Minibinder design against a Bacillota PPC domain-containing protein

The binder covers a surface of strands and loops on a PPC domain-containing protein from Bacillota, where acidic and polar side chains lie beside a small nonpolar patch. The 88-residue minibinder meets this surface mainly with its second and third helices.

Target sequence: MKVKEFKQGRTFMGRLPKGEDLLTSIEAIAKEKEIKVARVELIGVVENAVVGFFQHDKKQYKPIKIDEHMEIVNAVGNISQKDGEIKAHIHITLGDQDGNTYSGHLMEGSNIFAGEIVMQELVGPELHRKYDESTGISLWDIN

Starting binder: YRRPRGLSPEDAAYYARLMDAAADFLRARGAEPDEDFLRRVYEQAGELAGHKDDPRELARMVLDIQRPQFRHRYGEEIADELIEALLR

Backbone model:
């Protein structure tokens, strides 16, 4: 069991900028507010999206392009660090005009139409991702 | 630019030159290249490196993913012409 204790820090709520990339806009908030560890939740609408599926046999994310407006039914994740840089790790559920859902690991390439975000800063030890050979995923380096 | 995990030095150099060419294309048309955005496009090639053995096919994949952002930043005409020029 690898867990660390955190206390609540600052809470931010805001609107995401239309036309900008969803993933990097989340990271931009963390960078601007100097947030190193956070819980993230958001809803909204994207103009298009790219979500990933982790392929165990290839140890890589397969991108899935969704080239239509989609409801962001839920997007949840965290802020931590990799190679000294702020990184957002977000999983997203999208709904189309017919009520079908698509989901996965949020990737760069997803344009915002509208978004409402909550970012809850967590105060405690920094979380740094390190490449893990057994999974092929960059995991938090926790002792 | 840090060389991404899984890219050869030759492939990483190719993608770096591709981003430099993108910046030159934009300047030639009076647009200011967003260097941070181009760096992220370069880094995404590293993230997706395992999907294509041919670096040109990987570039096509990455630029196709990022086309909506190119269009948002520079407009549809410039963005589409840029991507076509980079892919020949």

All structures here are predicted, and every effect on binding is a judgment from how a computer model rates the interface, not a measurement. Each design is built on and compared with the reference, the best design up to that point, which at first is the starting binder.

The first design combines I65L and R73Y in helix 3 and is a large predicted loss. In the reference, binder I65 rests against target P63 and K65, while binder R73 only grazes target E20. The variant cannot be placed on the target with confidence. Leucine branches differently from isoleucine and may fit poorly, but the two mutations cannot be separated.

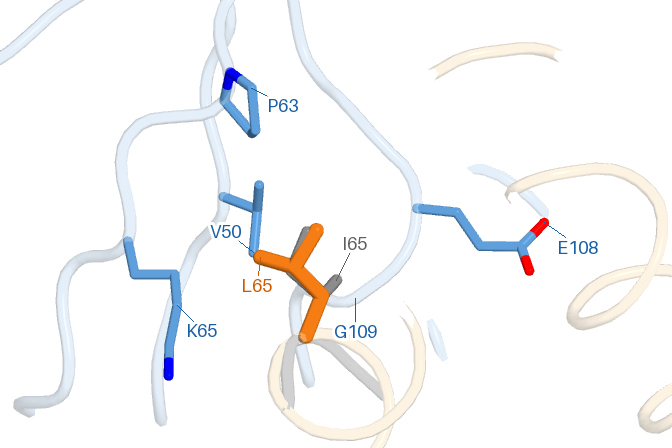
I65L, laid onto the reference pose, near target V50, P63 and K65, with the old side chain gray, the new one orange and target residues blue. Each close-up shows one of several predicted models, with close polar atoms joined by dashes; some don't hold up in repeat predictions, and the text doesn't count them.

P68S with H72R, also in helix 3, is computed to be strongly unfavorable. Binder P68 touches target N48 and hydrogen bonds to N111 through its backbone. Binder H72 lies against target G19 and E20, bonding to the backbone of G19 and to E20. The variant has no reliable pose, so the contacts cannot say which mutation is responsible.

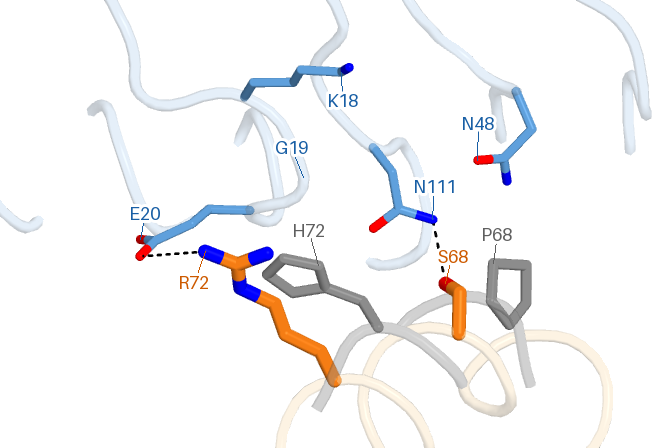
P68S and H72R with target G19, E20, N48 and N111.

R5K, in the binder's N-terminal loop, is predicted to be harmless. The arginine leans on target Y131 and forms a salt bridge with E133, whereas lysine keeps no consistent contact. The backbone bond from binder G50 to target Q60 also disappears. The loop's contacts seem to contribute little, and the reference stays.

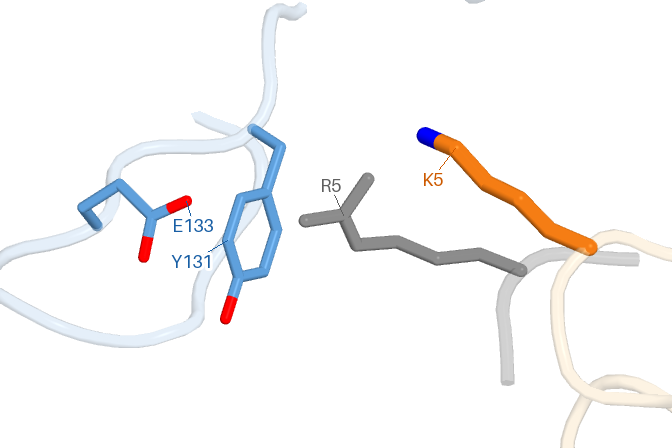
R5K with target Y131 and E133.

Q66Y is predicted to weaken binding greatly. Binder Q66, in helix 3, hydrogen bonds to E108 in a target loop, and with tyrosine there the model finds no dependable arrangement. A rigid ring may be unable to replace the flexible amide against this loop.

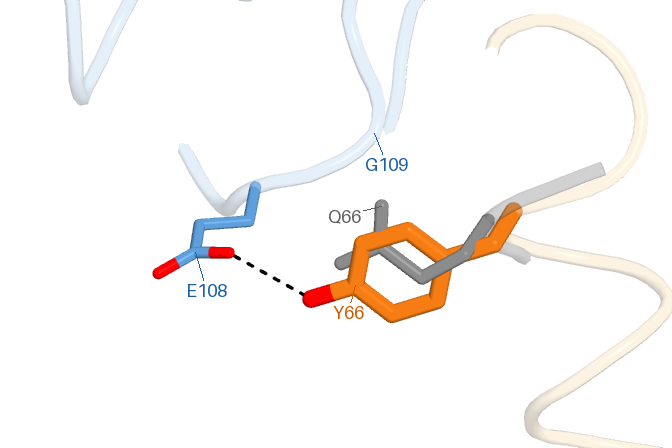
Q66Y with target E108 and G109.

R5N leaves predicted binding about level. Asparagine gives up the arginine's contacts with target Y131 and E133, while binder R73 gains a salt bridge to target E20. Position 5 apparently needs neither length nor charge, and the mutation is not kept.

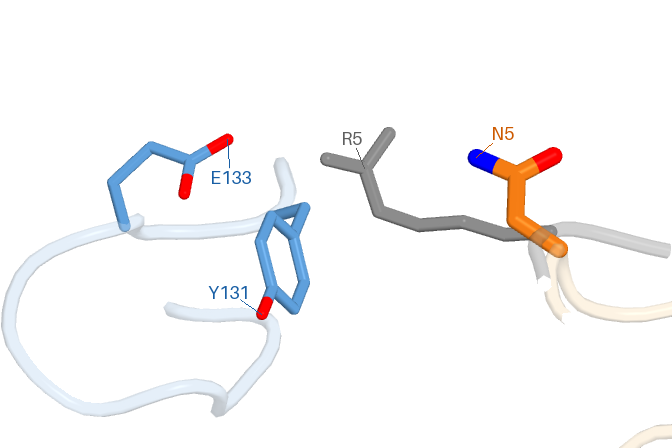
R5N with target Y131 and E133.

H72S gives a poorer predicted binder. Serine keeps the hydrogen bond to the target G19 backbone but loses the ring's contact with G19 and E20 and its bond to E20. Binder Q66 and Q69 also lose their bonds to target E108 and G19, respectively, although binder I65 gains contact with target V50. The imidazole probably helps seat helix 3 by both covering the strand and bonding to it.

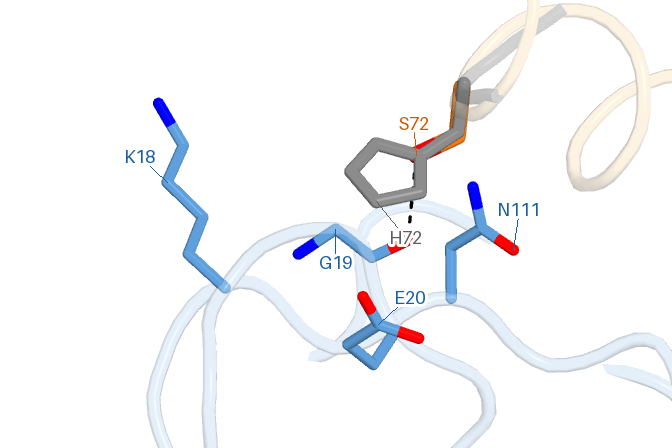
H72S with target G19 and E20.

H51N, in helix 2, is a predicted gain. The histidine lies against target Q60, K62 and P63 and hydrogen bonds to the Y61 backbone. Asparagine keeps that bond without the surrounding packing, and binder I65 now reaches target V50. A smaller amide may satisfy the strand backbone while letting the helices settle better. This design becomes the reference.

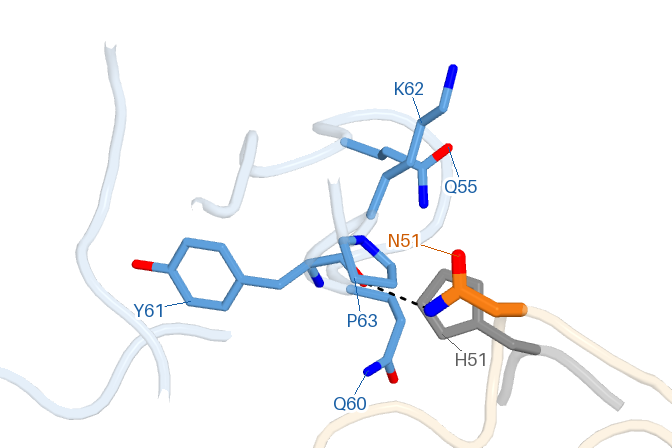
H51N with target Q60, Y61, K62 and P63.

The pair L48F and M61Y is computed to be unfavorable. Binder L48 in helix 2 and M61 in helix 3 both rest on target P63. Phenylalanine extends to target Y61 and M107, and the tyrosine stays on P63. Binder R2 also gains a salt bridge to target D83, and binder N51 a bond to target Q55. These added contacts do not explain the loss, though two rings might crowd the patch.

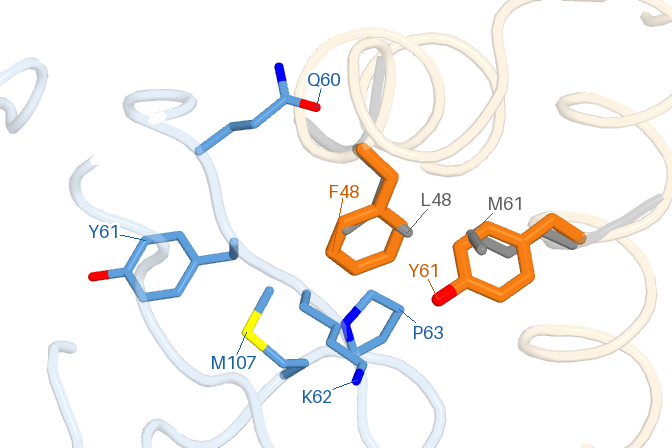
L48F and M61Y with target Y61, P63 and M107.

N51D is predicted to be harmful. Binder N51 bonds to the target Y61 backbone, but aspartate holds no lasting contact. Histidine and asparagine can both donate a hydrogen bond and aspartate normally cannot, which suggests that this position needs a donor.

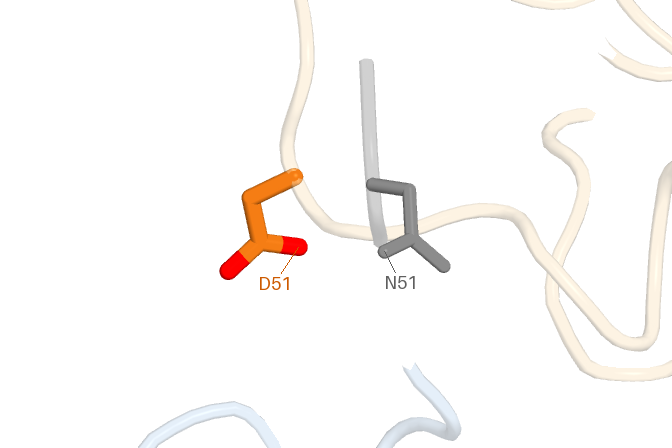
N51D, with the earlier binder laid onto the new pose and no target residue near enough to draw.

R2W makes no appreciable difference to predicted binding. Binder R2, in the N-terminal loop, only brushes target D83, and tryptophan finds no regular partner. A large nonpolar side chain seems to add nothing so far out on the rim, and the reference stands.

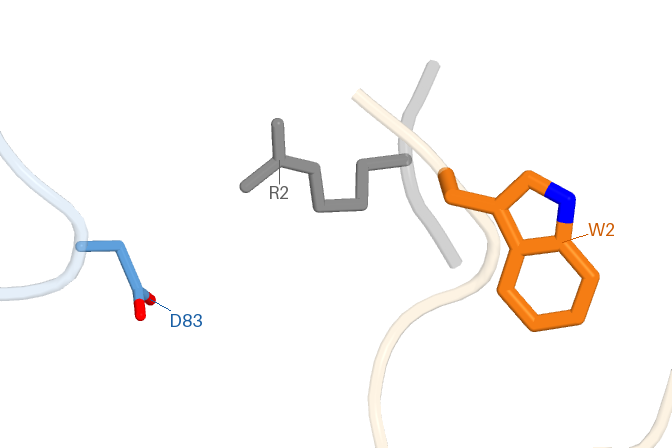
R2W with target D83.

R5M is also computed to be neutral. Methionine lies against target Y131, as the arginine does in this reference. Since lysine and asparagine lose that contact without a penalty, it is probably incidental. Arginine stays.

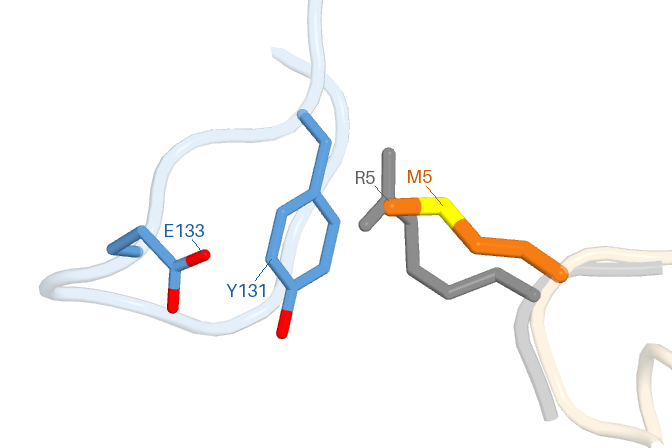
R5M with target Y131 and E133.

L48M is predicted to weaken binding. Binder L48 touches target P63, and methionine keeps that contact while adding target M107. The contacts do not account for the loss. One possibility is that a flexible chain supports the patch less firmly than branched leucine.

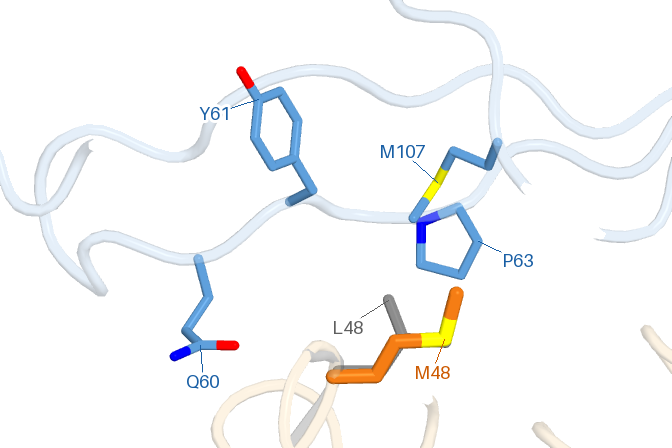
L48M with target P63 and M107.

Q69N, in helix 3, yields a better predicted binder. The glutamine touches target D21 and N111 and bonds to N111 and the G19 backbone. Asparagine, shorter by a methylene, gives up G19 and bonds to D21 and N111 while still lying against D21. Binder L48 and Q66 gain packing with target M107 and E108, respectively, and binder I65 leaves target K65. The shorter amide may draw the helices closer to that target loop. The reference now carries H51N and Q69N.

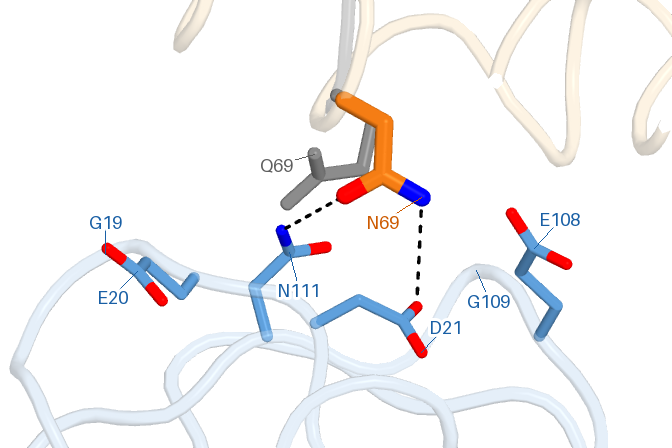
Q69N with target G19, D21 and N111.

Together, R39K in helix 2 and Q66L in helix 3 are a large predicted loss. Lysine preserves the salt bridge to target E85, and leucine still touches target E108. Elsewhere, binder Q44 loses its bond to the target E108 backbone, binder E47 leaves target M107 and binder N69 stops resting on target D21, while binder D64 gains a backbone bond to target K65. Given the Q66Y result, placing leucine beside a carboxylate is the likelier cause, but it is not tested alone.

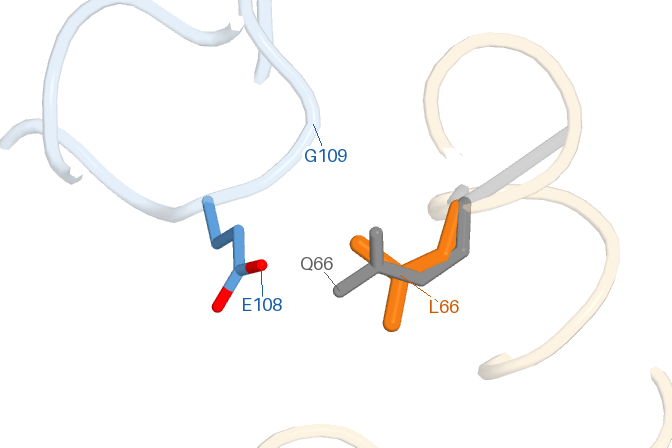
Q66L with target E108 and G109.

L48F on its own is predicted to be harmless. Leucine here covers target P63 and M107, the ring adds target Y61, and binder G50 gains a backbone bond to target K58. The wider contact brings no predicted benefit, so leucine stays. This casts suspicion on M61Y in the earlier pair, although the reference has changed since then.

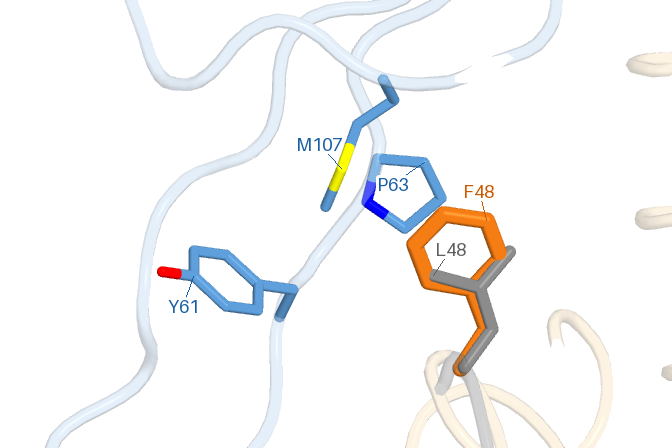
L48F with target Y61, P63 and M107.

D64G, in helix 3, is computed to be highly unfavorable. Binder D64 makes only slight contact with target K65. Glycine bonds to that lysine through its backbone, and binder I65 regains contact with it. However, binder L48, Q66 and N69 lose their packing with target M107, E108 and D21, respectively. Glycine may loosen the helix, or removing the negative charge near the lysine may shift the pose.

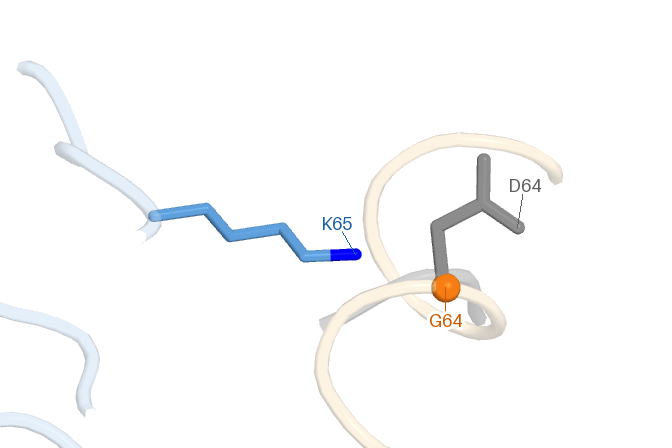
D64G with target K65.

E47Q with P68G is predicted to strengthen binding. Binder E47, in helix 2, lies against target M107, whereas glutamine only skims target Q60. Binder P68 touches target N48, whereas glycine only skims target N111. The thinner contacts do not explain the gain. Removing a negative charge near an acidic surface could help, as could relieving the strain of a proline in helix 3, but neither mutation is isolated. Both enter the reference.

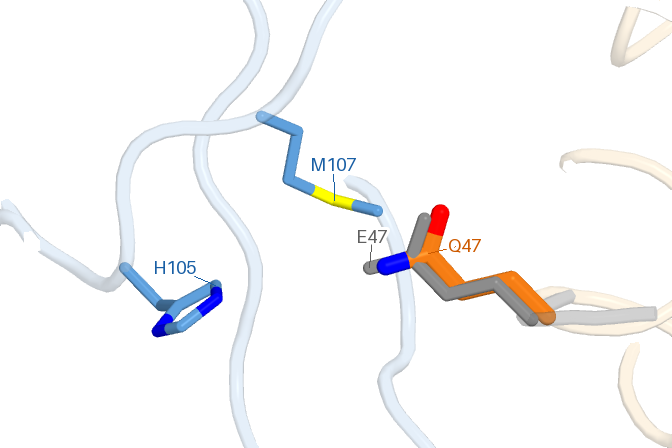
E47Q with target H105 and M107.

I65R gives a much poorer predicted binder. Binder I65 sits on target V50 and P63, and the arginine variant has no trustworthy pose. A long, charged side chain probably suits this nonpolar spot badly, especially with target K65 nearby. The reference is unchanged.

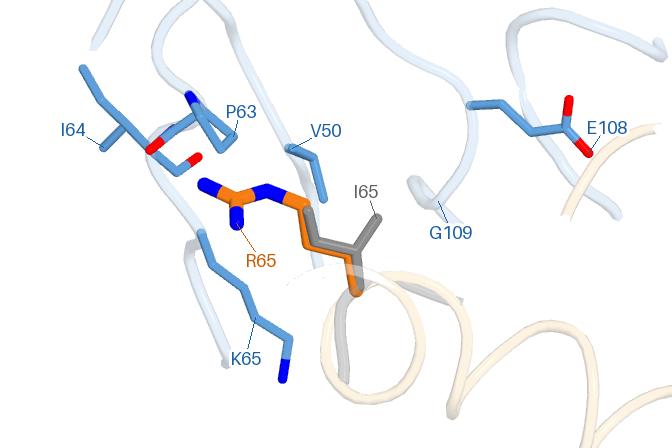
I65R, laid onto the reference pose, with target V50, P63 and K65.

The best design overall carries E47Q, H51N, P68G and Q69N. It is a far better predicted binder than the start, and its interface is modelled with confidence.

Final binder: YRRPRGLSPEDAAYYARLMDAAADFLRARGAEPDEDFLRRVYEQAGQLAGNKDDPRELARMVLDIQRGNFRHRYGEEIADELIEALLR

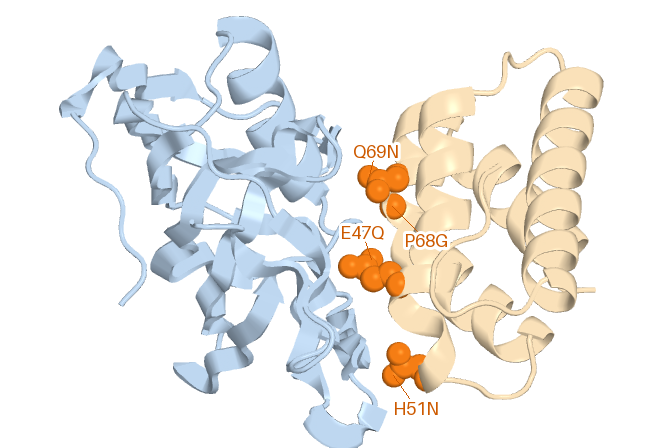
The final complex, with the target pale blue, the binder pale orange and side chains that differ from the start as orange spheres.

The predictions favor a compact nonpolar center, with binder L48, M61 and I65 around target P63 and reaching V50 and M107. Isoleucine is the only supported choice at 65. Position 48 tolerates phenylalanine but fares worse with methionine, and rings at both 48 and 61 are disfavored.

Around that center, the predictions favor short, neutral hydrogen-bonding side chains. Binder N51 engages target Q55, Q60 and the Y61 backbone, binder N69 bonds to target D21 and N111, and binder H72 covers target G19 and E20. Binder R40, Q44 and Q66 meet target E108, though R40 and Q44 are untested. Binder D64 is worth keeping near target K65, and Q47 and G68 are supported only as a pair. The substitutions to avoid are aspartate at 51, glycine at 64, arginine at 65, tyrosine and probably leucine at 66, and serine at 72. Binder positions 2 and 5 accept the changes tried with no predicted gain, so this target appears to reward the fit of helices 2 and 3 more than extra contacts at the rim.